# A nanobody against an SDR family oxidoreductase

The target is an SDR family NAD(P)-dependent oxidoreductase from Pseudomonadota, possibly a single domain of it.

Target sequence: MPNKIILVTGSSSGFGRLTAEALGRAGHTVYAAMRDVAGRNAQNAAELSAIESTDIRPIELDVQSEPSTKAAVEKIIAESGQADVVVHDAGHMMFGPAEAFTPE

Starting nanobody (VHH): QVQLQESGGGLVQPGGSLRLSCAASGLTIRQAAISWYRQAPGKERELVATTYGARGTTQYADSVKGRFTISRDNAKNTVSLQMNSLKPEDTAVYYCNLLRRRGYETSQYWGQGTQVTVSS

Co-folded model of the target and the binder:
């Protein structure tokens, strides 16, 4: 399967975390989005990023905040050039960076 | 056997600088997430900075952004924390933490800590 640049929301625990891990192990570049990545989720972020032979990158994202969503999109594009897939915490999938990063 | 050794702590006046170093032995740090945590008396241990796994991207606590810089040197198997513009509230024991996940196994290691004191 070709490598994709994937944003997974709700990555700190539960389904989102399992999804981010699985996609990273499948060879995709994964932006594992969570709130408070340098605070209460610091351990969760470190654990995701530390899986050998994967490219899982924790990123701060509050899905209810337009400025937070914009900052995250800008960082992904700056680092990887595009966002191919967005996986919402509930398992929804969207293609294309513009619609995927609009919280409304 | 994996060991983390911190160094570079000490006493410094407000506005001063220190550079902490964490040397790892017994494993390569290249894929590991390596963090500095600190604990002040009477407070919970808190994250200061992390350099993440494969890409070496970084994250900082808001309280240190713009003043502290974490860097890793995979060839020397070390991680450093440059601390500038130090304030009394930065006084704490600073701990190096290394986290690595190989397959489905998670390994986590802590150093013994190095004291940083910022006082007039």
């Amino acid at each position: 399967m070709p490598n994709k640049i994937i944003l997974v929301t709700g990555s700190s625990s539960g389904f989102g975390r399992l999804t981010a891990e699985a996609l990273g192990r499948a060879g995709h570049t994964v932006y594992a989005a969570m709130r408070d990545v340098a605070g209460r989720n610091a351990q969760n972020a470190a654990e995701l990023s530390a899986i050998e032979s994967t490219d899982i990158r924790p990123i701060e994202l509050d899905v209810q905040s337009e400025p937070s969503t914009k900052a995250a999109v800008e960082k992904i594009i700056a680092e990887s050039g595009q966002a191919d897939v967005v996986v919402h915490d509930a398992g929804h999938m969207m293609f294309g960076p513009a619609e995927a990063f609009t919280p409304e | 056997q994996v060991q983390l050794q911190e160094s570079g702590g000490g006493l410094v006046q407000p506005g001063g600088s220190l550079r902490l170093s964490c040397a790892a032995s017994g494993l390569t740090i290249r894929q590991a997430a390596i963090s500095w945590y600190r604990q002040a008396p009477g407070k919970e241990r808190e994250l200061v900075a992390t350099t993440y796994g494969a890409r070496g991207t970084t994250q900082y606590a808001d309280s240190v952004k713009g003043r502290f810089t974490i860097s890793r040197d995979n060839a020397k198997n070390t991680v450093s924390l440059q601390m500038n513009s130090l304030k009394p509230e930065d006084t704490a024991v600073y701990y190096c933490n290394l986290l690595r996940r190989r397959g489905y196994e998670t390994s986590q290691y802590w150093g013994q800590g190095t004291q940083v004191t910022v006082s007039s």

The site centres on the target helix running from Ala42 to Ala50 and the loop after it. Target Val37, Ala38 and Pro58 add nonpolar surface, while Arg17, Glu21 and Arg25 form a charged patch on another helix. The nanobody lays Ala33, Tyr52 and Leu99 against the central helix, reaches the loop with Gln31 and meets the charged patch with Arg101.

Residues are numbered sequentially along each chain, without an antibody numbering scheme. Nothing here is measured: all structures and effects on binding are computed. Each trial is compared with the parent sequence, meaning the best design so far.

## Trial 1: Tyr52Trp

Tyr52Trp, in CDR2, is expected to reduce affinity. The tyrosine lies against target Ala45, Ala46, Ser49 and Pro58. Tryptophan reaches target Val37 but gives up Ala46, suggesting that the larger ring sits less well on the helix.

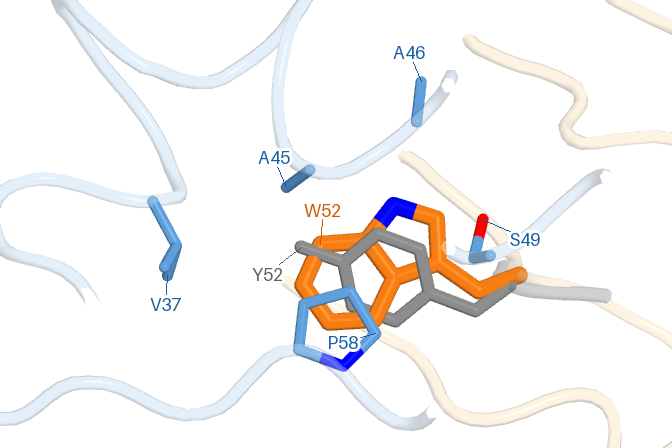
Tyr52Trp beside target Val37, Ala45, Ala46, Ser49 and Pro58, with the old side chain gray, the new one orange and target residues blue. The close-ups each come from a single predicted structure, whose polar contacts are dashed; the text goes by what most predictions agree on, which may be fewer bonds.

## Trial 2: Ala33Ile

With Ala33Ile, in CDR1, the nanobody is predicted to bind far worse. Alanine rests directly on target Ala46, and the variant has no reliable docked position. A branched side chain probably cannot fit where the surfaces come so close.

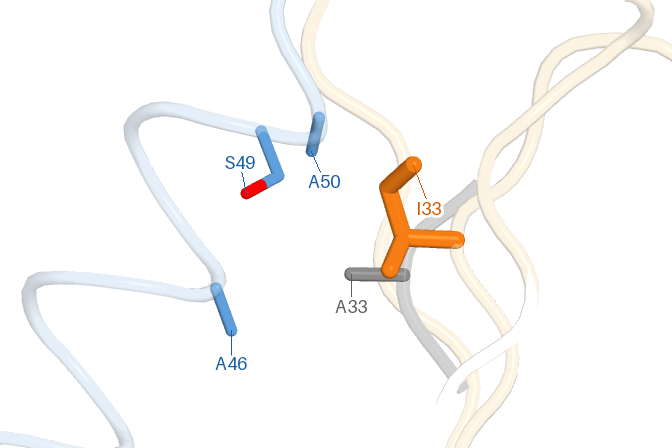
Ala33Ile near target Ala46, Ser49 and Ala50.

## Trial 3: Leu99Pro

Leu99Pro, in CDR3, makes the modelled interface deteriorate sharply. Proline keeps leucine's contacts with target Ala46 and Glu47, but binder Arg101 loses its hydrogen bonds to the target backbone at Glu47, Ala50 and Glu52. The constrained ring plausibly distorts CDR3.

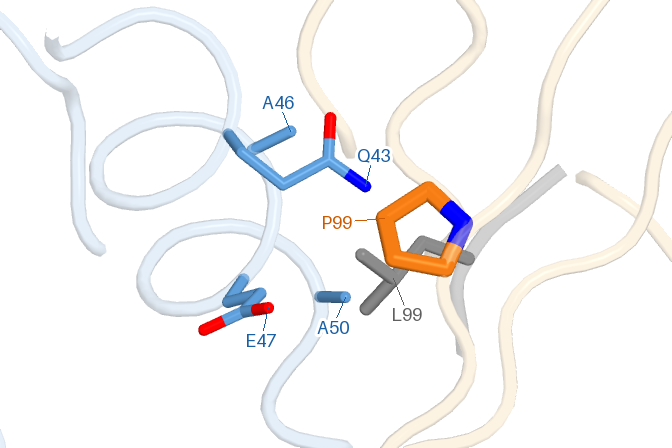
Leu99Pro near target Gln43, Ala46, Glu47 and Ala50.

## Trial 4: Arg55Phe/Tyr104Asp/Glu105Asp

Arg55Phe/Tyr104Asp/Glu105Asp leaves predicted affinity about the same. Phenylalanine replaces a positive charge near target Arg57 and lies against that residue and Glu79. Asp104 lacks the tyrosine's contact with target Arg25, and position 105 stays unengaged. Binder Gln31 gains backbone partners on the target while Arg101 loses some, so the changes may cancel.

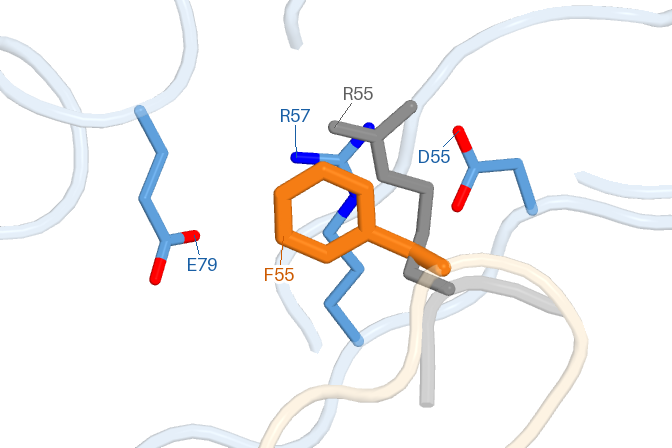
Arg55Phe near target Asp55, Arg57 and Glu79.

## Trial 5: Ala33Ile/Tyr52Leu/Arg100Lys

Ala33Ile/Tyr52Leu/Arg100Lys is expected to reduce affinity greatly. No dependable arrangement of the complex emerges. Ala33Ile does this by itself, so little can be learned about shrinking Tyr52 or replacing Arg100, which only grazes the target.

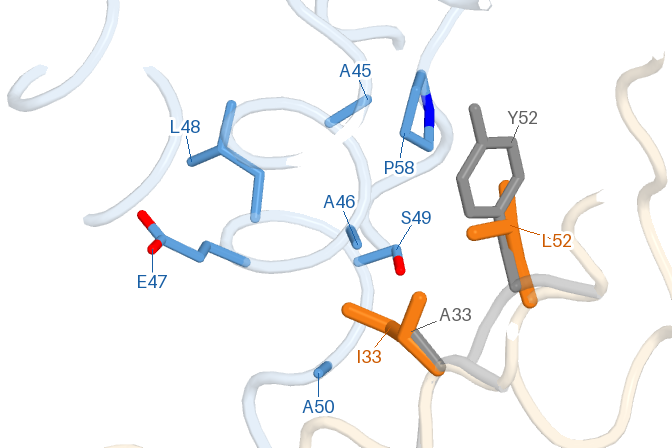
Tyr52Leu and Ala33Ile, overlaid on the parent's pose, near target Ala45 to Ala50 and Pro58.

## Trial 6: Arg55Asp

Arg55Asp, in CDR2, leaves the modelled interface essentially level. Aspartate forms a salt bridge with target Arg57 but sits close to target Asp55. With both charges on this patch, the reversal seems to exchange one repulsion for another.

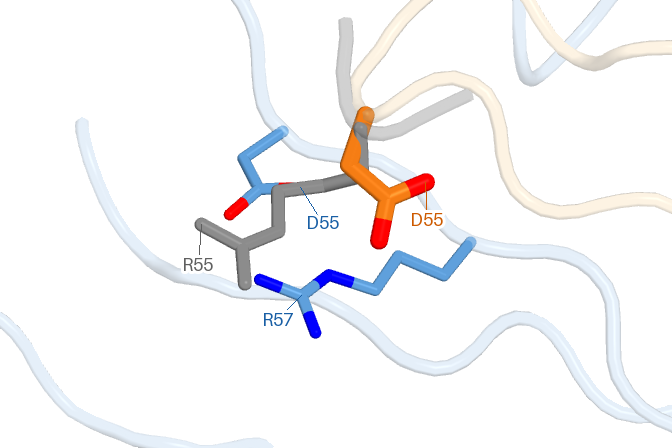
Arg55Asp beside target Asp55 and Arg57.

## Trial 7: Arg55Glu

Arg55Glu is expected to enhance affinity. Glutamate makes no lasting target contact, so it escapes the like-charge pairings of both arginine and aspartate. Binder Gln31 also gains hydrogen bonds to the target backbone at Ser49 and Ile51. Both may help, though the Phe55 variant shares these features without benefit, so the explanation is incomplete. This design becomes the parent sequence.

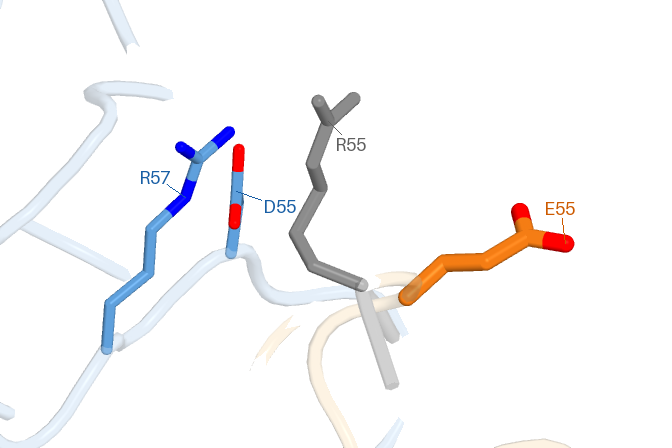
Arg55Glu near target Asp55 and Arg57.

## Trial 8: Gly53Ala/Leu99Tyr/Arg101Asn

After Gly53Ala/Leu99Tyr/Arg101Asn, the nanobody is predicted to bind about as well as before. Ala53 loses glycine's backbone hydrogen bond to target Ser49. Asn101 gives up the salt bridge to target Glu21, but also removes a positive charge near Arg17 and Arg25. Tyr99 adds contact with target Gln43, perhaps offsetting the losses.

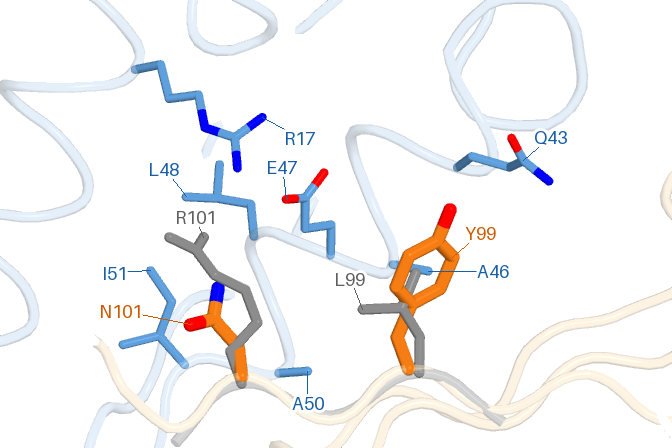
Arg101Asn and Leu99Tyr near target Arg17, Gln43, Ala46, Glu47, Ala50 and Ile51.

## Trial 9: Leu99Asn

Predicted affinity holds steady with Leu99Asn. Asparagine keeps contact with target Ala46 and trades packing on Glu47 for a hydrogen bond to Gln43, which binder Tyr37 and Asn97 also engage. This polar network may compensate for binder Arg101 loosening its hold on the helix.

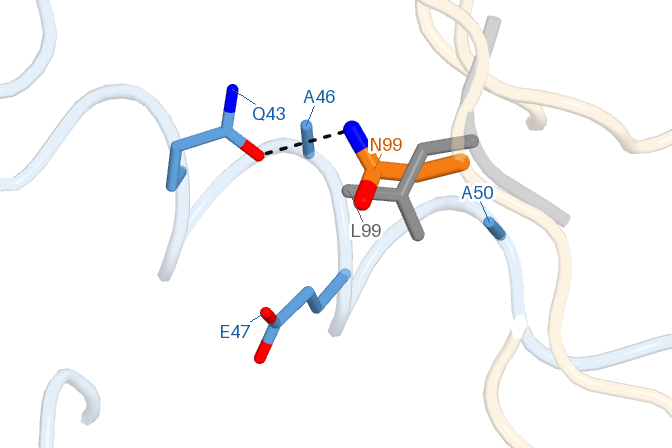
Leu99Asn near target Gln43, Ala46, Glu47 and Ala50.

## Trial 10: Tyr52Thr/Leu99Tyr/Arg101Tyr

Tyr52Thr/Leu99Tyr/Arg101Tyr is predicted to bind much worse. The variant finds no trustworthy placement on the target. Tyr99 is tolerated in trial 8, so suspicion falls on losing the ring at 52 or adding one at 101, but the effects cannot be separated.

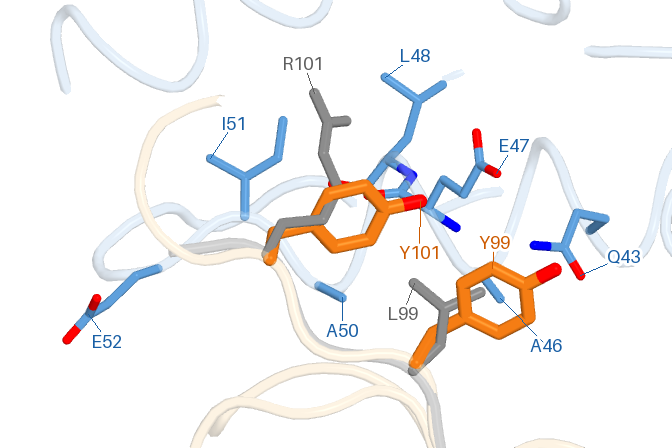
Arg101Tyr and Leu99Tyr, overlaid on the parent's pose, near target Gln43, Ala46, Glu47, Ala50, Ile51 and Glu52.

## Trial 11: Tyr52Leu/Gln59Leu/Leu99His

With Tyr52Leu/Gln59Leu/Leu99His, the modelled interface deteriorates. Leu52 no longer covers target Ala45 and Ala46, and Leu59 keeps target Val37 but loses Ala38. His99 adds a hydrogen bond to target Gln43 as binder Gln108 loses its own. Thinner packing over the alanines is a plausible cause.

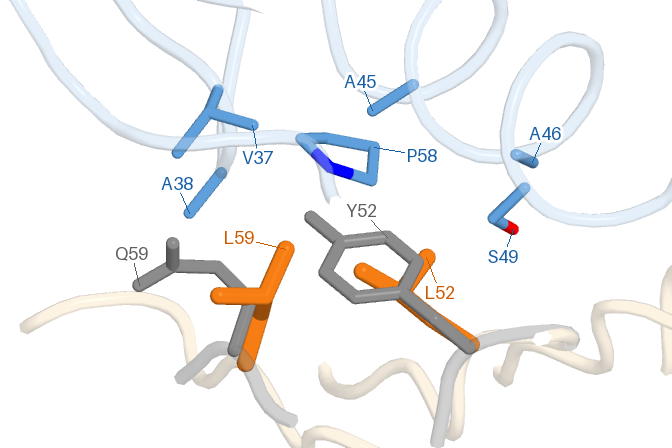
Tyr52Leu and Gln59Leu near target Val37, Ala38, Ala45, Ala46, Ser49 and Pro58.

## Trial 12: Tyr52Asn/Arg100Tyr/Gly103Ser

A large drop in affinity is expected from Tyr52Asn/Arg100Tyr/Gly103Ser. Asn52 hydrogen-bonds to target Ser49 but abandons Ala45, Ala46 and Pro58. Tyr100 gains a hydrogen bond to target Glu52, and Ser103 preserves the backbone bond to Arg25. The new polar contacts apparently cannot replace the lost aromatic surface.

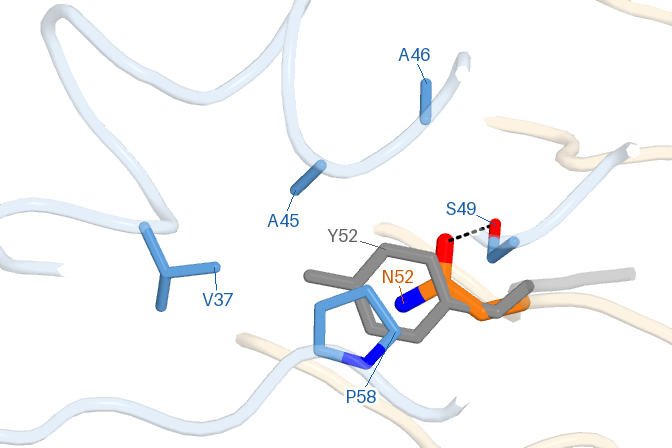
Tyr52Asn near target Val37, Ala45, Ala46, Ser49 and Pro58.

## Trial 13: Gln31Asn/Leu99Tyr/Gly103Trp

Gln31Asn/Leu99Tyr/Gly103Trp is predicted to bind far worse. Glutamine hydrogen-bonds to the target backbone at Ser49, Ile51, Ser53 and Thr54, whereas the shorter asparagine only skims this stretch. Tyr99 again reaches target Gln43, while Trp103 loses the backbone bond to Arg25. The shortened amide is a likely contributor, though it is not tested alone.

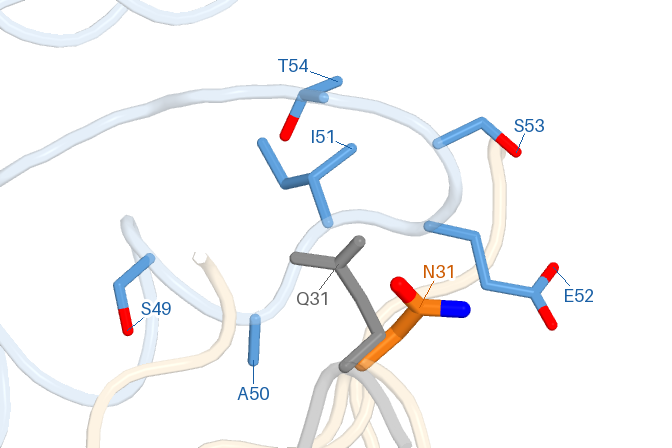
Gln31Asn near target Ser49 to Thr54.

## Trial 14: Leu99Ile/Arg102Gln/Tyr104Asn

With Leu99Ile/Arg102Gln/Tyr104Asn, the modelled interface improves. Ile99 keeps target Glu47 and shifts from Ala46 to Gln43. Gln102 gives up a salt bridge with target Glu52, and Asn104 loses a faint contact with Arg25. The contacts do not explain the gain, and no single edit can be credited. All three are carried into the new parent sequence.

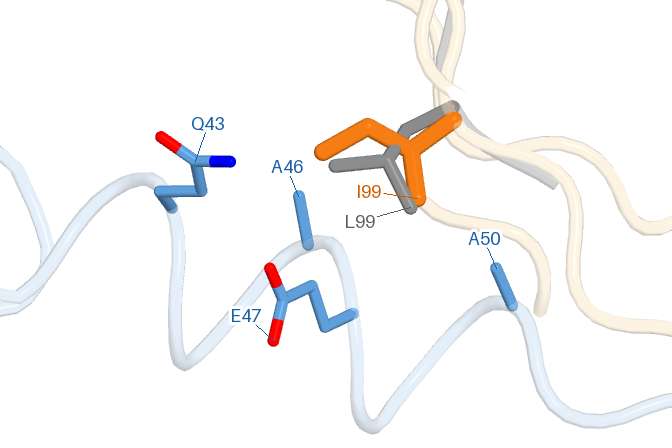
Leu99Ile near target Gln43, Ala46, Glu47 and Ala50.

## Trial 15: Gly53Asp/Ala54Thr/Arg101Lys

Gly53Asp/Ala54Thr/Arg101Lys is expected to reduce affinity severely. Asp53 loses the backbone bond to target Ser49, while Thr54 settles against target Asp55. Lys101 keeps the salt bridge to target Glu21 but drops the hydrogen bond to the Glu47 backbone. Binder Gln31 also lets go of target Ser49 and Ile51. Similar losses are tolerated in trial 8, so they only partly account for the result.

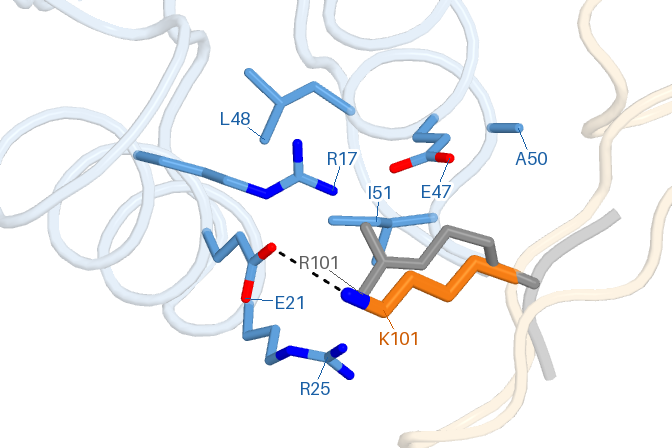
Arg101Lys near target Arg17, Glu21, Arg25, Glu47, Ala50 and Ile51.

## Trial 16: Gly53His/Gln59Glu/Gln108Asp

The nanobody carrying Gly53His/Gln59Glu/Gln108Asp is predicted to bind worse. Glu59 and Asp108 keep their predecessors' contacts. His53 bonds to the target backbone at Thr54 in place of Ser49, and binder Gln31 again releases Ser49 and Ile51. Crowding at 53 may be responsible, although the added negative charges could also matter.

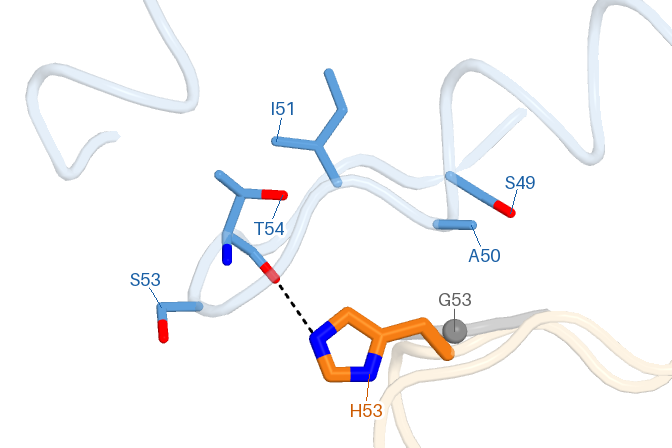
Gly53His near target Ser49, Ala50, Ile51, Ser53 and Thr54.

## The final design

The best design is that of trial 14, which carries Arg55Glu/Leu99Ile/Arg102Gln/Tyr104Asn. It is predicted to bind better than the starting nanobody, and its interface is modelled with confidence.

Final sequence: QVQLQESGGGLVQPGGSLRLSCAASGLTIRQAAISWYRQAPGKERELVATTYGAEGTTQYADSVKGRFTISRDNAKNTVSLQMNSLKPEDTAVYYCNLIRRQGNETSQYWGQGTQVTVSS

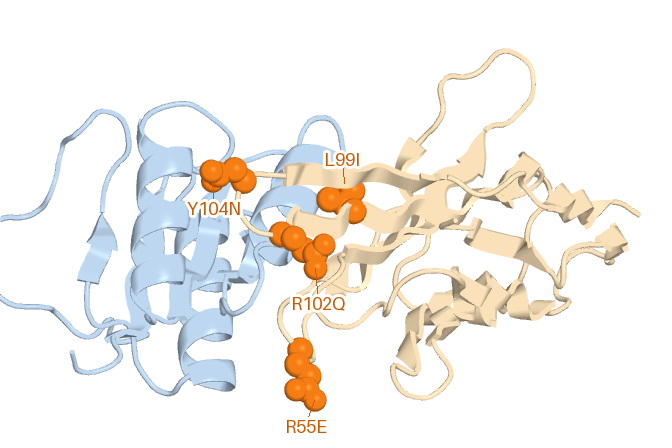
The final complex, with the target pale blue, the nanobody pale orange and the side chains that differ from the start as orange spheres.

## What this target wants from a binder

The predictions favor a close fit over the alanine-rich helix: a small alanine at binder position 33, and tyrosine at 52 to span target Ala45, Ala46, Ser49 and Pro58. Binder Leu47 and Gln59 cover the neighboring nonpolar patch, and Gln108 bonds to target Gln43.

Where the helix ends, they favor partners for the target backbone. Gln31 supplies an amide with enough reach, and Gly53 leaves room beside it. Arg101 links this backbone to target Glu21, although asparagine is tolerated in one combination.

Position 99 accepts varied side chains, with isoleucine in the best design. At the rim, glutamate is favored at 55, and neutral amides serve at 102 and 104, so a salt bridge is not automatically an advantage.

The clearest things to avoid are isoleucine at 33, proline at 99 and tryptophan at 52. Smaller residues at 52, a shorter amide at 31 and large or charged residues at 53 also look unfavorable, though that evidence comes only from combined edits.